# Editing a minibinder against a MerR family regulator

The target is a MerR family transcriptional regulator from an unclassified Phenylobacterium, possibly just one domain of it.

Target sequence: MHLSIQSRVQISALTRRYGVSPRAIRFYEEEGLITAARDRQNRRIYDADAQARLAQIVDLRRCGLSIPEIREGLELQDSGAPPENNLDYVLRRLRNRRNQVSAELEALDRQIETLARDGRQLRARRVV

Starting minibinder: MTELEKLEKAYRKFQKRQRRTVREILAAGDEDSPESIKKLAALWEEKFRFARERAEILDKLDAQ

This is the structural model for those sequences.
């Protein structure tokens, strides 16, 4: 395996631009989520399409989607299916994630309220 | 204004339009209609085009 100087520089630039570690970029490539193109000297480069895809991956990861979920969305995008199919899938996954987070927030709020009420009751008993 | 600054300004305008469109769809309870899905898909494709154009500009700057 040979890494060109240009390929190493491109990974460093991607790290700066998209806020992801070199290890994450290599993992996404190994998982088939992004693909390096080749220049006229057959050197690996990440062209604008690959970079836009990386930005897409980073956004979805920050929203809590799993690698398999992101892969499925990208496969729909690559299949030539109408873009509505990919959007519908990703929207369902994002809504599920939002519902999960909202339920966690509601559970946290209930716990805070219970503990605050218990604290007031304990203080009222001490006065007696 | 630089090419990147122009793009960033256009992207902020796009973001405002996107947020307004999404809010209107959600307020109407209409997010699953074919018409709403087409609007949302177009916005998502437009976001991808902004990301692609930004990468092209940054690659030009790095080549200098």

All structures and effects here are computed rather than measured, with each effect drawn from a comparison of predicted interfaces.

## Along the binder's second helix

The first variant pairs R54M with L58M in helix 2. Binder R54 has no steady target contact, while L58 rests against target R17 and hydrogen-bonds to it through the backbone. Our model estimates that the pair sharply diminishes binding relative to the parent sequence, meaning the best design so far. The binder can no longer be placed with confidence. A looser fit against R17 could be responsible, but the two edits can't be separated.

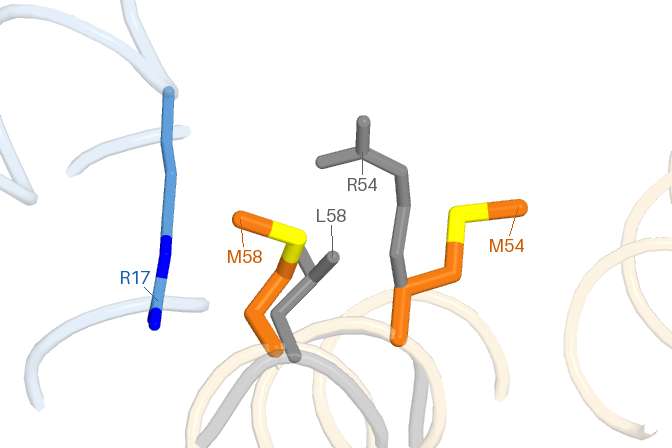
L58M and R54M near target R17, overlaid on the parent's pose, with old side chains in gray, new ones in orange and target residues in blue. These views use one predicted model apiece and draw its polar contacts as dashes; the text goes by what most predictions agree on, which may be fewer bonds.

I37V shortens a helix 2 side chain that packs against target E84. The way I see it, the prediction is a large loss for binding. No reliable pose emerges, which suggests that isoleucine's extra carbon helps seat this end of the helix.

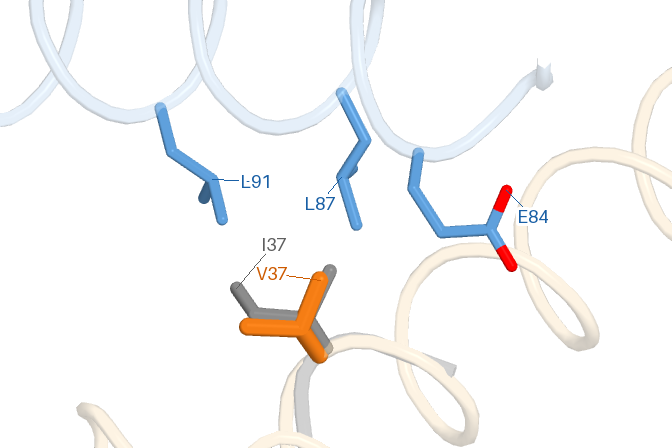
I37V overlaid on the parent's pose, with target E84, L87 and L91.

A51F puts an aromatic ring where the binder's alanine touches target A52. Predicted affinity falls far below that of the parent sequence. The model finds no convincing complex, perhaps because a broad, rigid ring fits poorly against the target helix.

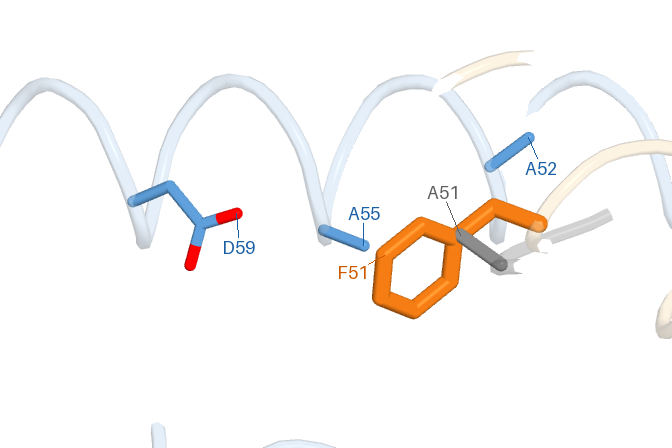
A51F with target A52, A55 and D59.

Next come W44V and A55T together. Binder W44 lies on target L87 and V90, and binder A55 sits against target A48 and Q51. Applied to this binder, the pair is predicted to be highly detrimental, and the pose becomes uncertain. Valine would cover much less hydrophobic surface and threonine could crowd a close contact, so either might be at fault.

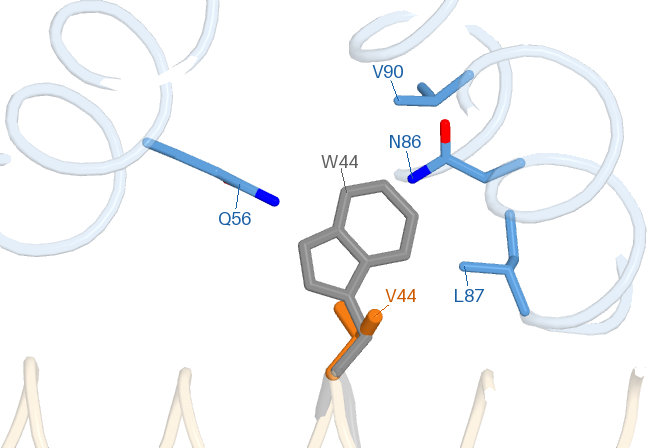
W44V overlaid on the parent's pose, with target Q56, N86, L87 and V90.

E56D trims one carbon from a binder glutamate that packs on target A48. Our model estimates a steep drop in binding and gives no dependable pose. The charge is unchanged, so I suspect aspartate's shorter reach or its weaker preference for helices. The starting design remains the parent sequence.

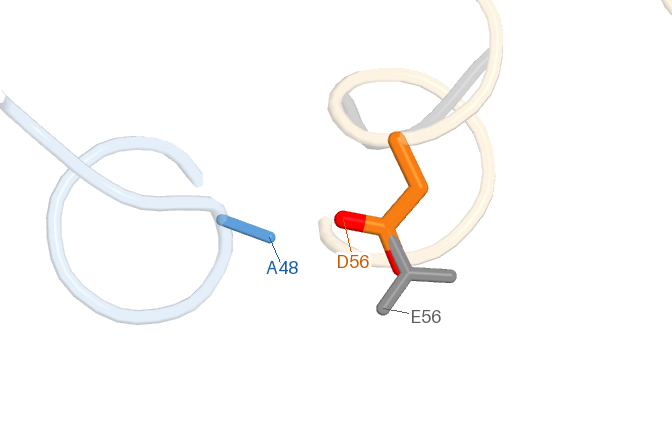
E56D overlaid on the parent's pose, with target A48.

## Position 51 and residues off the contact face

A51R replaces the binder alanine beside target A52 with a long, positively charged side chain. I read this prediction as a gain for binding. R51 packs on target A52 and A55 and forms a salt bridge with target D59, while binder K47 loses its own bridge to that aspartate. Unlike phenylalanine, arginine can presumably bend along the two alanines and deliver a charge at the far end. A51R is carried forward.

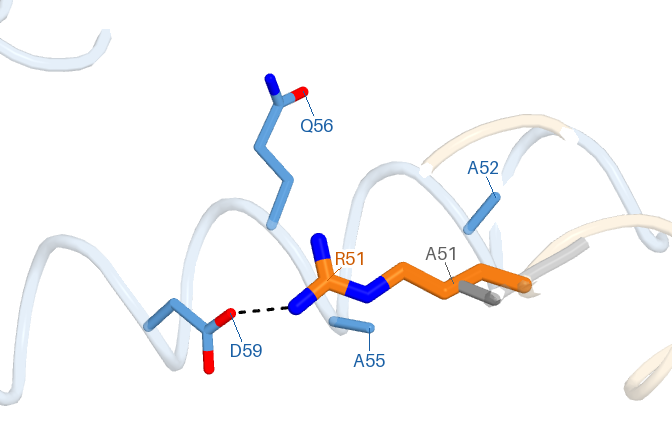
A51R with target A52, A55, Q56 and D59.

The next variant combines Q15E in helix 1 with I57V in helix 2, where neither original residue touches the target consistently. Predicted affinity improves over the parent sequence. The new residues make no steady contact either, although binder K47 regains its salt bridge with target D59. The effect may be indirect, through the way the binder's helices sit together, and I can't credit either edit alone. Both join the parent sequence.

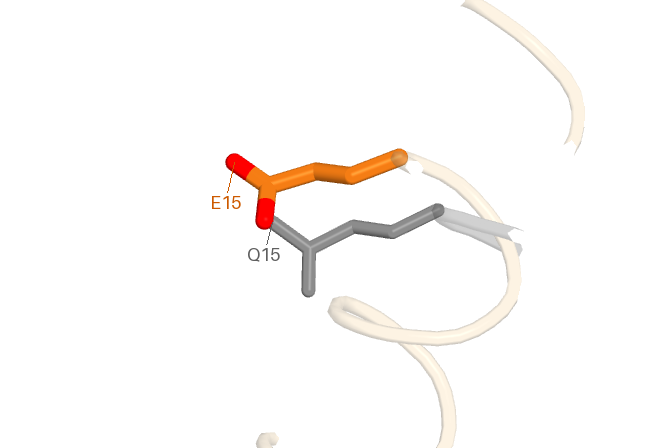
Q15E, with no target residue close enough to be drawn.

## The patch around target R17

D62E lengthens an acidic residue near the binder's C-terminus that forms a salt bridge with target R17. The edit is predicted to be roughly neutral for binding. E62 reaches both R16 and R17 on the target, but the backbone hydrogen bond from binder L58 to R17 disappears. The two changes may offset each other, and the parent sequence keeps D62.

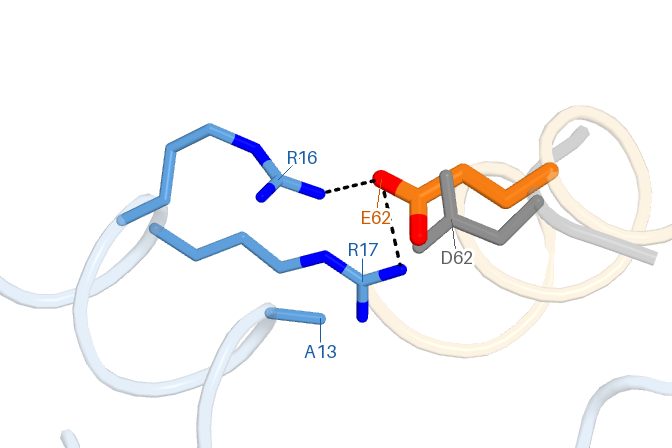
D62E with target A13, R16 and R17.

L40Y and D59N arrive together. Binder L40 packs on target L87, while binder D59 makes a salt bridge with target R17 and a hydrogen bond to Q51. Our model estimates that this variant diminishes binding, so it is set aside. Y40 still packs on L87. N59 hydrogen-bonds to target R17, Q51 and the S7 backbone, and packs on S7 and V9. These contacts may not make up for the lost charge pairing, though the tyrosine could also contribute.

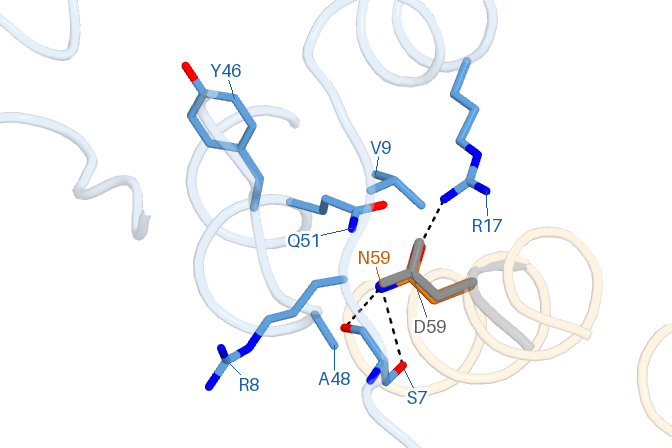
D59N with target residues including S7, V9, R17 and Q51.

## The loop and the middle of helix 2

E31A removes a carboxylate from the binder's loop, where it only grazes target R95. As I see it, the prediction is a major loss for binding, with no trustworthy pose. So faint a contact doesn't explain that. The glutamate might help shape the loop or add longer-range attraction to R95.

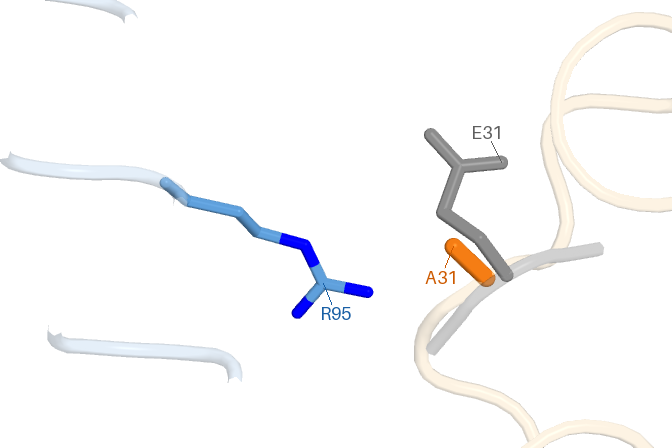
E31A with target R95.

Now R51E is paired with D59N. Binder R51 lies over target A52 and A55 and bridges to target D59, while the binder's own D59 engages target R17 and Q51. Predicted affinity declines from the parent sequence. E51 keeps the alanine packing but loses the salt bridge, and now presents a negative charge toward an aspartate. N59 makes the same contacts as before, and binder D62 gains a bridge to target R16. Giving up two established charge pairs probably outweighs these additions, though neither edit is tested alone.

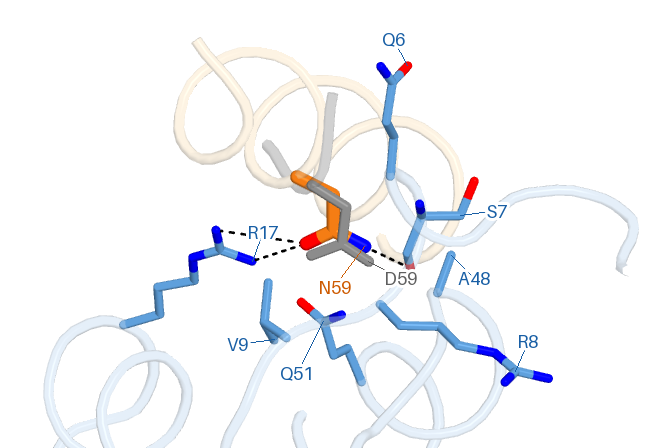
D59N with target residues including S7, V9, R17 and Q51.

F48Y comes with the reversion R51A. Binder F48 packs on target A52 and R53, next to the R51 contacts with target A52, A55 and D59. Together the edits are predicted to be strongly detrimental to binding. Y48 keeps A52 but trades R53 for Q56, and A51 reaches only A52. Since arginine has already outperformed alanine here, the reversion probably explains part of the drop, and the cost of tyrosine's hydroxyl remains unknown.

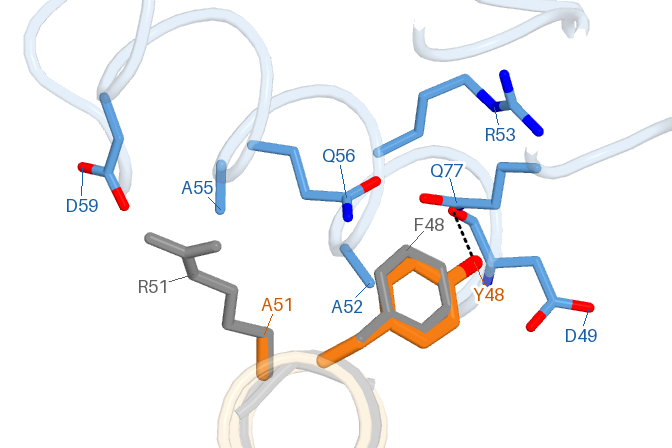
F48Y and R51A with target residues including A52, R53, A55, Q56 and D59.

## The surfaces around target A48 and L87

E56F swaps the binder glutamate that packs on target A48 for an aromatic residue. Our model estimates that binding weakens greatly. F56 only brushes target S7 and A48, and binder K47 loses its bridge to target D59. The ring seems to find little surface to bury itself against, and the parent sequence is unchanged.

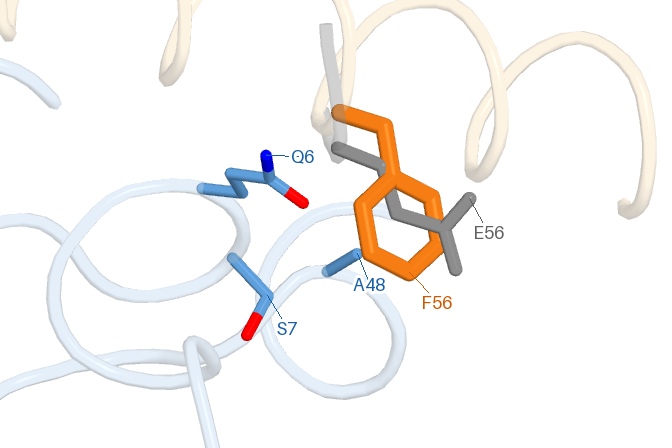
E56F with target Q6, S7 and A48.

E56R reverses the charge of that same glutamate beside target A48. I take the prediction as a gain for binding, and the edit enters the parent sequence. The contacts don't account for it: R56 hardly touches A48, and binder L58 loses its backbone hydrogen bond to target R17. Given the aspartate and phenylalanine results, my guess is that the site favors a long, flexible, polar side chain, with positive charge perhaps suiting nearby target D49.

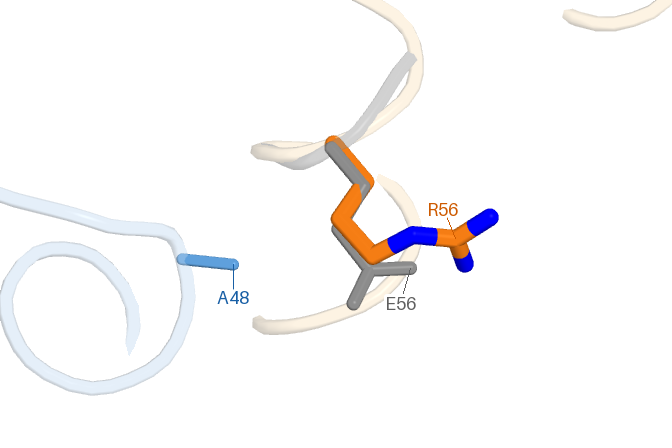
E56R with target A48.

L40E introduces a charge at a binder leucine that, in the current parent sequence, only lightly touches target L87 and L91. Predicted affinity drops far below the parent's. E40 retains just a glancing contact with L87. A carboxylate beside these leucines probably sheds water without finding a partner, which could be costly even at the edge of the interface.

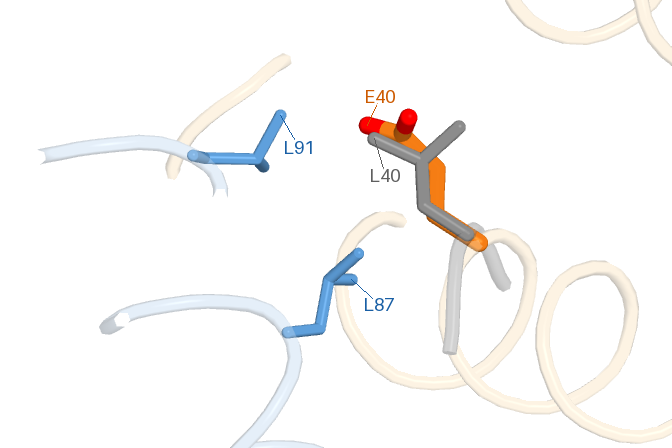
L40E with target L87 and L91.

K38W and R52F replace two basic residues with aromatics. Binder K38 packs on target E84, while binder R52 packs on target A48 and D49 and forms a salt bridge with the latter. This pair is predicted to be severely detrimental to binding, and it is not kept. The model cannot settle on a pose. Removing positive charges beside two target acids is a plausible cause, as is the bulk of the rings, but I can't divide the effect between the edits.

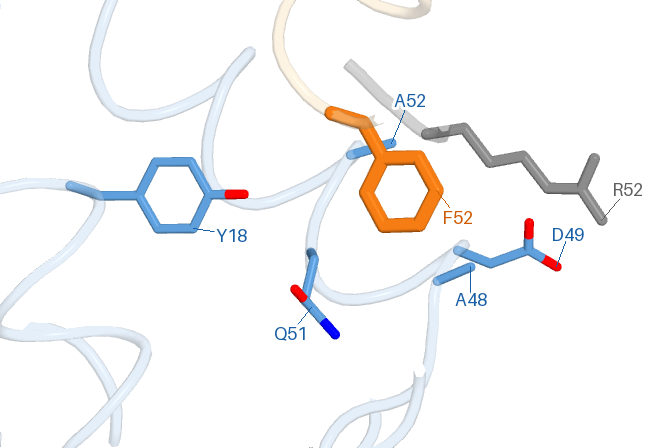
R52F with target Y18, A48, D49, Q51 and A52.

## What this target wants from a binder

The best design carries Q15E, A51R, E56R and I57V. Its interface is confidently modelled, and it is predicted to bind far better than the starting design.

Final minibinder: MTELEKLEKAYRKFEKRQRRTVREILAAGDEDSPESIKKLAALWEEKFRFRRERARVLDKLDAQ

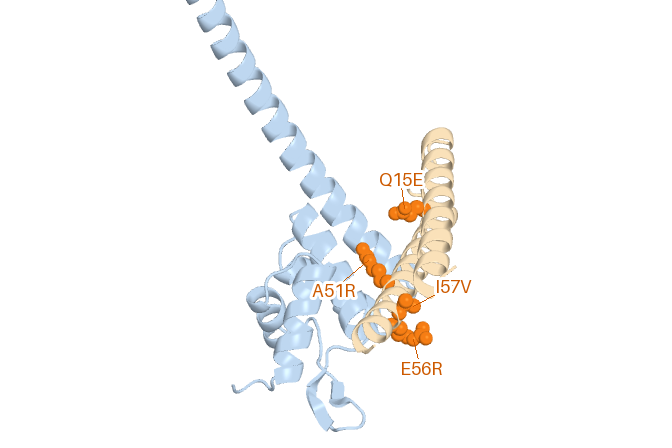
The final complex, with the target in pale blue, the binder in pale orange and side chains that differ from the start as orange spheres.

The predictions favor a binder that presents helix 2 to the target, with hydrophobic packing along its first half. Binder I37, A41, W44 and F48 cover target P83, E84, N86, L87, V90, A52 and R53, assisted by K38 and E45. The evidence supports isoleucine over valine at 37 and suggests keeping a large aromatic at 44, an uncharged residue at 40 and a small one at 55.

Elsewhere the models favor complementary charges. Binder R51 pairs with target D59, and binder R52 with target D49. Binder D59 and D62 engage target R17, which L58 also packs against, and glutamate does about as well at 62. In the loop, binder D32 bridges to target R95, and E31 is worth keeping despite its faint contact. Arginine is the best residue tried at both 51 and 56, while E15 and V57 are supported only as a pair.

The predictions argue against phenylalanine at 51 or 56, aspartate at 56, glutamate at 40 and alanine at 31. They also discourage giving up the salt bridges from binder positions 51, 52 and 59, although each of those losses is seen alongside another edit.